Scientist: Which surface does this antibody Fv cover on the flavodoxin-like domain of the sulfite reductase [NADPH] flavoprotein alpha-component from Thiocapsa roseopersicina?

The target is: ITILFGSQTGNAKAVAEQLGARASEQGMDARVISMGDFNPRKLSKEQWVLIVVSTHGEGEPPENAYALHAFIQDQGAGRLEQLPFAVLGLGDSSYEHFCRTAVDFDRRLAELGAQRILPLQCCALDYRSDTERWSSDAL

The starting design is: VH: QVQLVQSGAEVKKPGASVKVSCKAFGYTFTNDNIHWVRQAPGQGLEWVGWIATLVGITNYAQKFQGRVTMTRDTSISTAYMELSRLRSDDTAVYYCARNNEAILANDIWGQGTMVTVSS VL: DIQMTQSPSSVSASVGDRVTIACRASESVIDYLNWYQQRPGKAPQLLIYAASNLHSGVPSRFSGSGSGTDFTLTINSLQPEDFATYYCQQQLSLPFTFGGGTKLEIK

Computed backbone of the complex, before any changes:
Amino acid sequence: ITILFGSQTGNAKAVAEQLGARASEQGMDARVISMGDFNPRKLSKEQWVLIVVSTHGEGEPPENAYALHAFIQDQGAGRLEQLPFAVLGLGDSSYEHFCRTAVDFDRRLAELGAQRILPLQCCALDYRSDTERWSSDAL
Amino acid sequence: QVQLVQSGAEVKKPGASVKVSCKAFGYTFTNDNIHWVRQAPGQGLEWVGWIATLVGITNYAQKFQGRVTMTRDTSISTAYMELSRLRSDDTAVYYCARNNEAILANDIWGQGTMVTVSS
Amino acid sequence: DIQMTQSPSSVSASVGDRVTIACRASESVIDYLNWYQQRPGKAPQLLIYAASNLHSGVPSRFSGSGSGTDFTLTINSLQPEDFATYYCQQQLSLPFTFGGGTKLEIK
Repeated sequence: ITILFGSQTGNAKAVAEQLGARASEQGMDARVISMGDFNPRKLSKEQWVLIVVSTHGEGEPPENAYALHAFIQDQGAGRLEQLPFAVLGLGDSSYEHFCRTAVDFDRRLAELGAQRILPLQCCALDYRSDTERWSSDAL
Repeated sequence: QVQLVQSGAEVKKPGASVKVSCKAFGYTFTNDNIHWVRQAPGQGLEWVGWIATLVGITNYAQKFQGRVTMTRDTSISTAYMELSRLRSDDTAVYYCARNNEAILANDIWGQGTMVTVSS
Repeated sequence: DIQMTQSPSSVSASVGDRVTIACRASESVIDYLNWYQQRPGKAPQLLIYAASNLHSGVPSRFSGSGSGTDFTLTINSLQPEDFATYYCQQQLSLPFTFGGGTKLEIK
């Protein structure tokens, strides 16, 4: 299982790391990787992908998510059939588009043929109970 | 032709269980998830739950937690819903539906299975 | 759970009329809103997905609009085959709840 995080202020990173620790406690081979350190072209070779991503400002992806976000949006992106995925979004709910980056990942991965195993979860500033429930369901 | 074909009508007594099957034709079964929706006579649609057909992960509406089990057999492209401890208010038509994940909508529906619970 | 409220619960109309059906969500569903048509004795059929997109094969007299909490299905120039029950459904947050339905009857 591969957990990719895009984080500006560290919240998505912390959630991703807790998820990875939890997966390892359950005996899974879990990898927690910054999107900035991940080669987007290897996405189709993953067995399971969990996306934990924040939205910055007026709906922009975090800086470490730019490359992966751009890759999946490109019309020339490869197919991702038979790839289970789920997306967890974090943001400041005071912004209208606080979950925009997560919506982009959720929609585009499914358009490329990946199978959604959980609905998109959008979490605001008080996100602990939502992320704990999503993390339990994802594993 | 893309379609979902469900098992036949069932008559059950209160306290029993029922298992409804849903066989997919004309598409790759593990590409899209299967939702289950029921409709009591003269009533509206009620979402029961879903199964991720590729990996078998399930989610159920809270009122069915503990009484419903959804499974699938990918080798025969078939999904199942089992409802236990049946009550008279479980009398309904039970539909399976393909959820087209690219558009997030139930785009193909089975014909429905009438389950009647009576003493 | 997100509650989906449809209004009206029923409407009588004549062939050629324009009909508008409303769907209100108890909290924002963004544009994750579908519309289904169910003819008597038949399974539902998808009409509109993502609030405003016509499903393949659906006549152009059907249209959907709205976002957030307030959504509308409009049928322009009713045809005899349009007399059915219509349901909205949200697919943002589990459980994926349906509205109570709107029955469209011949006047």

Colleague: It covers the target loop from Q115 to P119, the neighbouring W48, Q82 and P84, and the helix carrying R107. Every structure and binding outcome here is computed, not measured. Numbering is sequential along each chain; binder residues carry HC (heavy chain) or LC (light chain), and the rest are the target's.

Scientist: HC I57 rests against W48 and I117. What does HC I57→K do?

Colleague: Predicted binding is stronger, and this becomes the running best. The lysine hydrogen-bonds to the backbone of D137, probably helping because it reaches a polar partner that isoleucine cannot use.

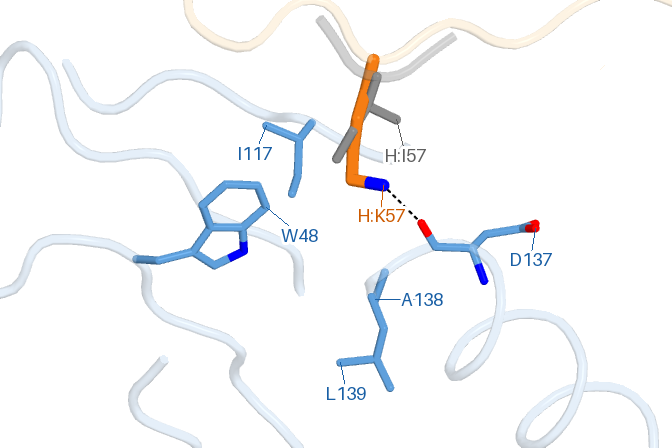
HC I57→K, with the old side chain gray, the new one orange, and target residues including W48, I117 and D137 blue. The close-ups each come from a single predicted structure, whose polar contacts are dashed; the text follows the consensus of the predictions, so the two can differ.

Scientist: And HC N59→K, where the asparagine only grazes I117 and L118?

Colleague: Predicted binding is about the same, so the asparagine stays. The lysine meets L118 and forms a salt bridge with D137, but HC T30 and HC N31 lose their hydrogen bonds to Q82, perhaps cancelling the gain.

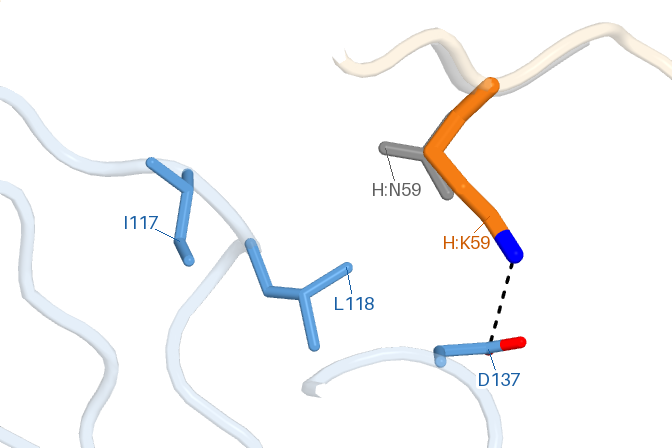
HC N59→K beside target I117, L118 and D137.

Scientist: HC A102 lies against E111 on the helix. What about HC A102→V?

Colleague: The predicted effect is neutral, and alanine remains. Valine touches the same glutamate, apparently adding little, while LC D31 and LC Y32 lose contacts with the helix.

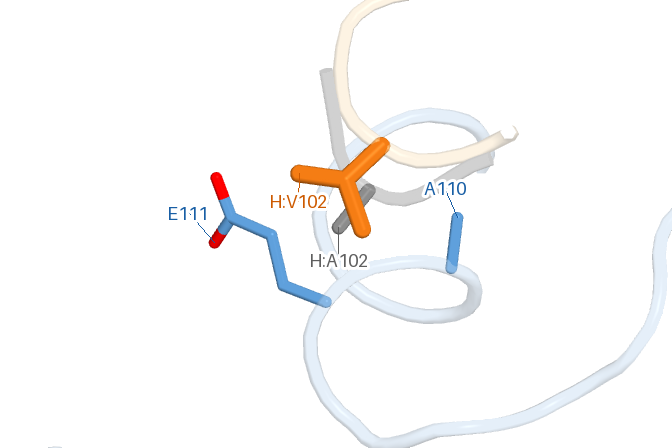
HC A102→V with target A110 and E111.

Scientist: HC L54 nestles against Q82, P84 and Q115, and LC D31 forms a salt bridge with R107. How does HC L54→W + LC D31→W fare?

Colleague: The pair is predicted to impair binding and is dropped. HC W54 still contacts Q82 and P84 and bonds to the Q82 backbone, but LC W31 merely brushes V103. Losing the salt bridge may matter, as may losing the Q82 bonds of HC T30 and HC N31; the trial cannot separate the two changes.

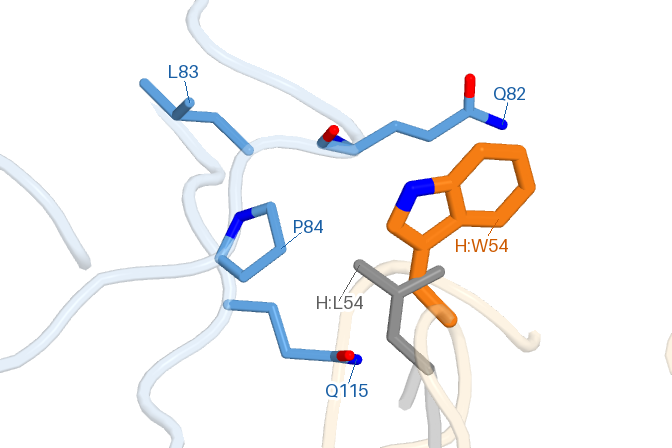
HC L54→W among target Q82, L83, P84 and Q115.

Scientist: What happens with LC Y32→Q? The tyrosine lies on V103 and R107 and hydrogen-bonds to D106.

Colleague: By the model, the design is about as likely to bind, so tyrosine stays. Glutamine hardly reaches R107, and the contacts do not explain why losing the ring costs so little.

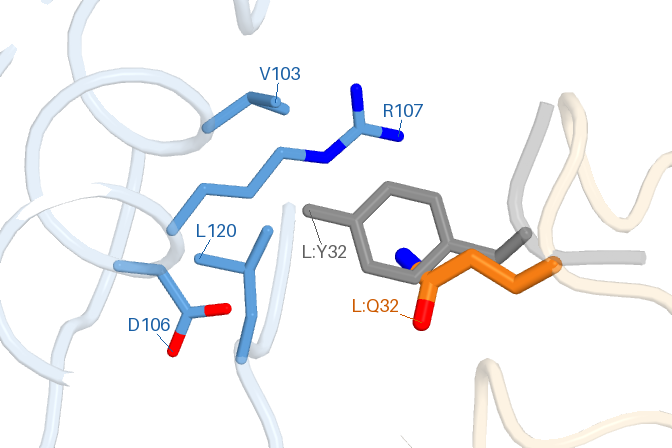
LC Y32→Q facing target V103, D106 and R107.

Scientist: Consider HC D32→L + HC N33→D. The original aspartate skims Q115, while the asparagine rests on Q115 and hydrogen-bonds to it and to the R116 backbone.

Colleague: Predicted binding is far weaker, and neither change is kept. HC L32 still only skims Q115; HC D33 holds Q115 but loses the R116 bond. HC L54 also slips off Q115, and HC V55 off W48. A negative charge pressed against this loop may be costly to strip of water, though the leucine could also be responsible.

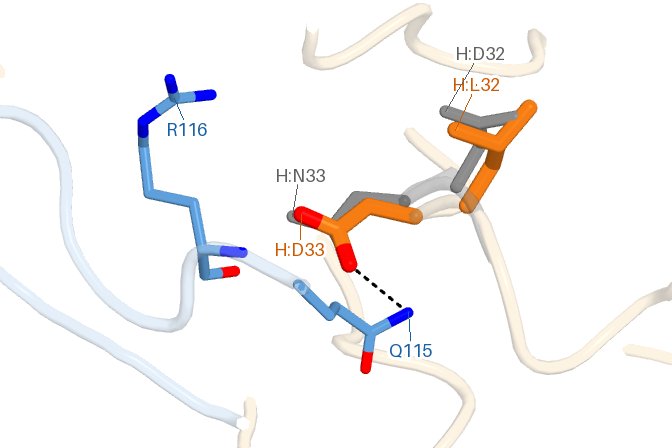
HC D32→L + HC N33→D near target Q115 and R116.

Scientist: And HC N33→S alone, replacing that same partner of Q115 and R116?

Colleague: It is predicted to boost binding and joins HC K57 in the running best. Serine scarcely touches Q115, but the backbones of HC D32 and HC T53 now bond to Q115, and HC N59 bonds to the I117 backbone. A small, neutral side chain may let its neighbours settle against the loop.

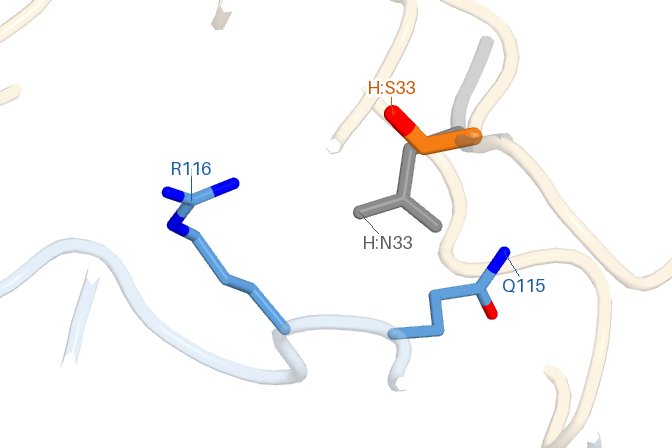
HC N33→S next to target Q115 and R116.

Scientist: HC N31 hydrogen-bonds to Q82, and HC L104 leans on R116. What comes of HC N31→S + HC L104→Y?

Colleague: The design is more likely to bind, by the model, and both changes enter the running best. Serine makes only glancing contact with Q82 and Q115, tyrosine lies against R116, and LC Y32 gains contact with L120. An aromatic ring may suit arginine's flat, charged group, but neither change can be credited alone.

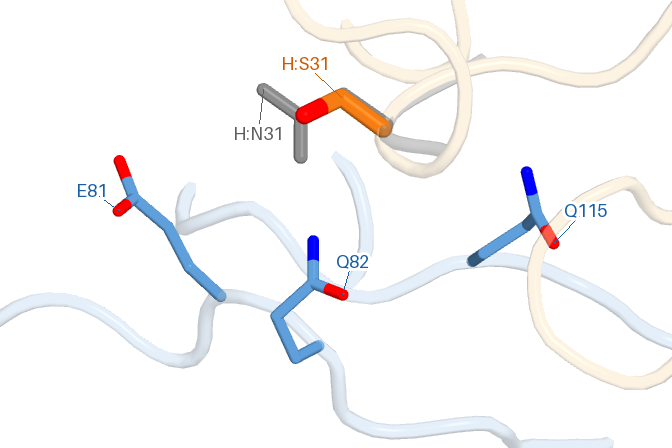
HC N31→S with target E81, Q82 and Q115.

Scientist: What about HC E101→Y? The glutamate lies along Q115 and R116, making a salt bridge and backbone hydrogen bonds with the arginine.

Colleague: The predicted effect is strongly negative, so glutamate stays. Tyrosine instead bonds to R79 and touches E111 and G113, while HC W50 loses P119. The new contacts probably cannot replace the charge pairing and hydrogen bonds at R116.

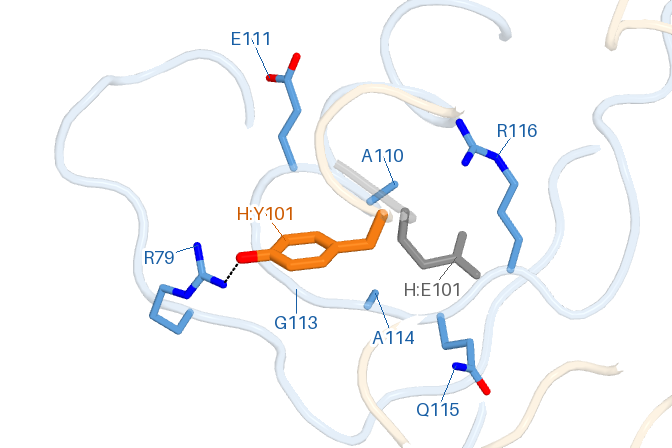
HC E101→Y amid target R79, E111, G113, Q115 and R116.

Scientist: HC S33 has just that faint contact with Q115. How does HC S33→Q compare?

Colleague: Predicted binding holds level, and serine remains. Glutamine bonds to the R116 backbone, but HC N59 loses its bond to I117 and HC W50 its contact with P119, which looks like an even trade.

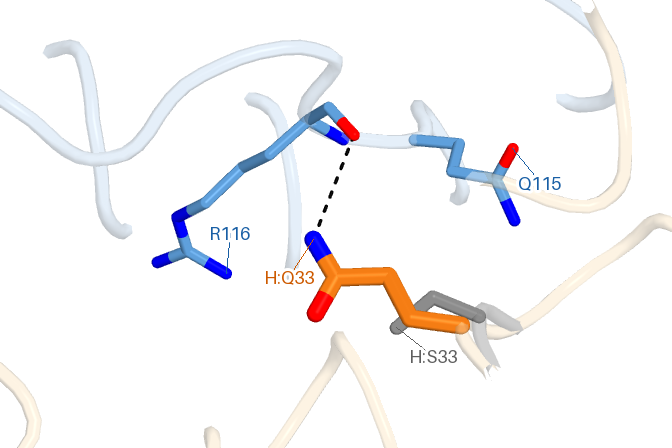
HC S33→Q beside target Q115 and R116.

Scientist: And HC T30→Q, where threonine hydrogen-bonds to Q82?

Colleague: There is essentially no predicted effect, so the running best stands. The glutamine bonds to Q115 through its own backbone, plausibly making up for the lost Q82 bond.

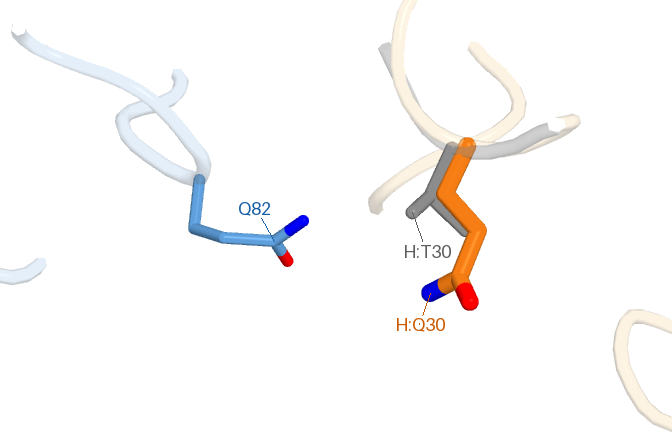
HC T30→Q near target Q82.

Scientist: HC A102 now sits at the fringe of A110 and E111. What does HC A102→Y do?

Colleague: It leaves predicted binding much as it is and is not kept. The ring rests on E111, as valine does, suggesting that extra bulk here earns little.

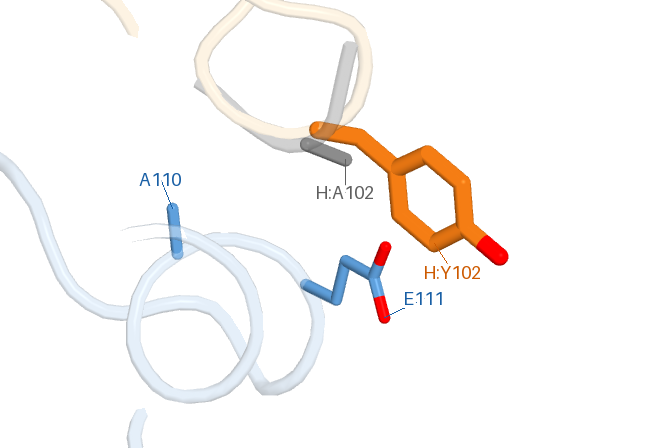
HC A102→Y alongside target A110 and E111.

Scientist: HC D32 bonds to Q115 through its own backbone. What about HC D32→H?

Colleague: The predicted effect is neutral, and aspartate stays. Histidine keeps that bond, which presumably depends little on which of these side chains is present.

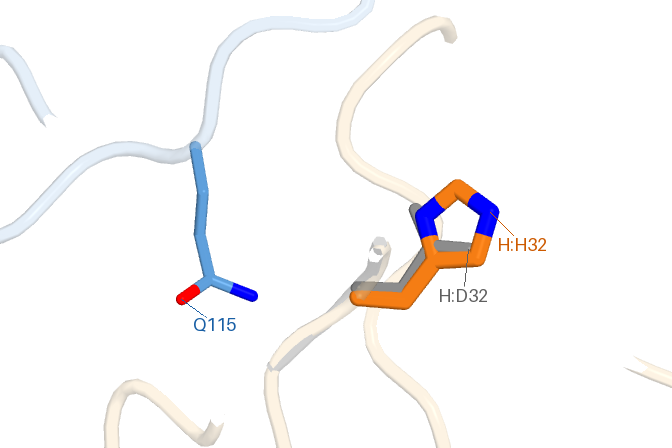
HC D32→H with target Q115.

Scientist: How does LC L94→W fare, given that leucine sits against P119?

Colleague: Predicted binding is neither stronger nor weaker, so leucine remains. Tryptophan covers L118 and P119, but HC W50 loses both, as though the two rings compete for one patch.

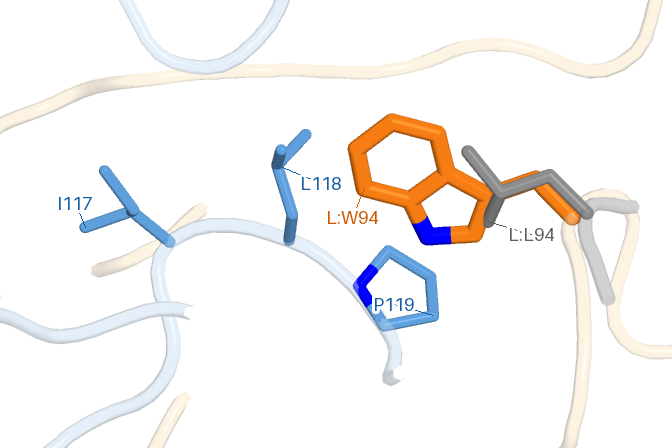
LC L94→W by target I117, L118 and P119.

Scientist: HC Y104 lies against R116. What happens with HC Y104→F?

Colleague: The model rates it about equally likely to bind, and tyrosine stays. Phenylalanine also lies against R116, so the hydroxyl seems dispensable.

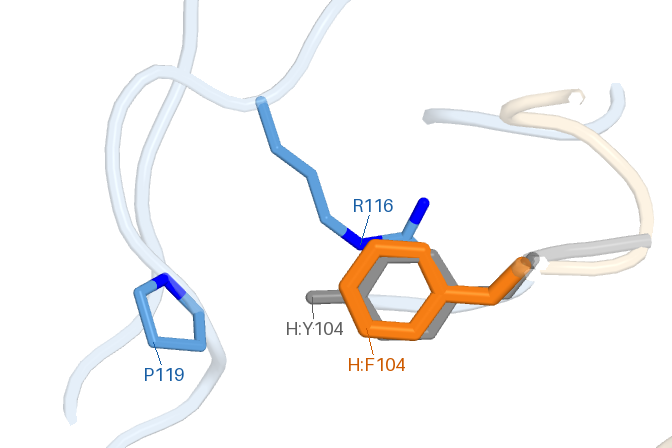
HC Y104→F near target R116 and P119.

Scientist: Which design ranks highest overall?

Colleague: The one carrying HC I57→K + HC N33→S + HC N31→S + HC L104→Y. Its predicted binding is far stronger than the starting design's, and its interface is modelled with confidence.

Its sequence is: VH: QVQLVQSGAEVKKPGASVKVSCKAFGYTFTSDSIHWVRQAPGQGLEWVGWIATLVGKTNYAQKFQGRVTMTRDTSISTAYMELSRLRSDDTAVYYCARNNEAIYANDIWGQGTMVTVSS VL: DIQMTQSPSSVSASVGDRVTIACRASESVIDYLNWYQQRPGKAPQLLIYAASNLHSGVPSRFSGSGSGTDFTLTINSLQPEDFATYYCQQQLSLPFTFGGGTKLEIK

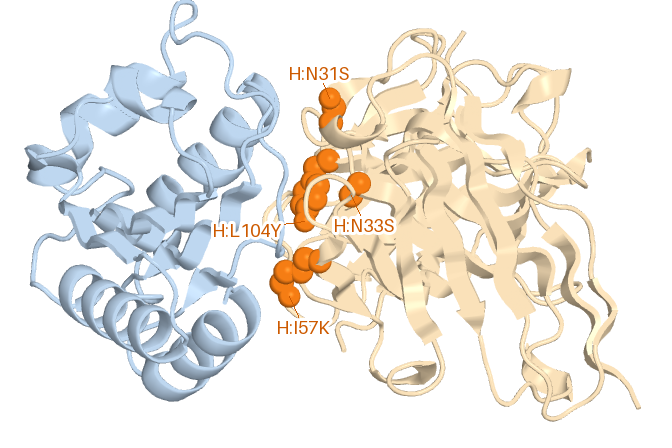
The whole final complex, with the target pale blue, the binder pale orange, and side chains that differ from the start as orange spheres.

Scientist: So what does this target want from a binder?

Colleague: The predictions favor a close fit to the loop from Q115 to P119. R116 takes an acidic partner at HC 101, with either aromatic ring tried at HC 104 alongside. Q115 takes hydrogen bonds from HC D32, HC T53 and HC L54, mostly through their backbones, with neutral serine or glutamine nearby at HC 33.

Nonpolar side chains cover the rest: HC W50 along the loop, LC L94 and LC F96 on P119, HC L54 on P84, and HC V55 on P84 and W48. At the edges, lysine at HC 57 reaches the D137 backbone, and LC D31 pairs with R107.

Extra bulk at HC 102 or LC 94 brings no predicted gain. The predictions argue against tyrosine at HC 101, tryptophans at HC 54 and LC 31 together, and leucine at HC 32 combined with aspartate at HC 33.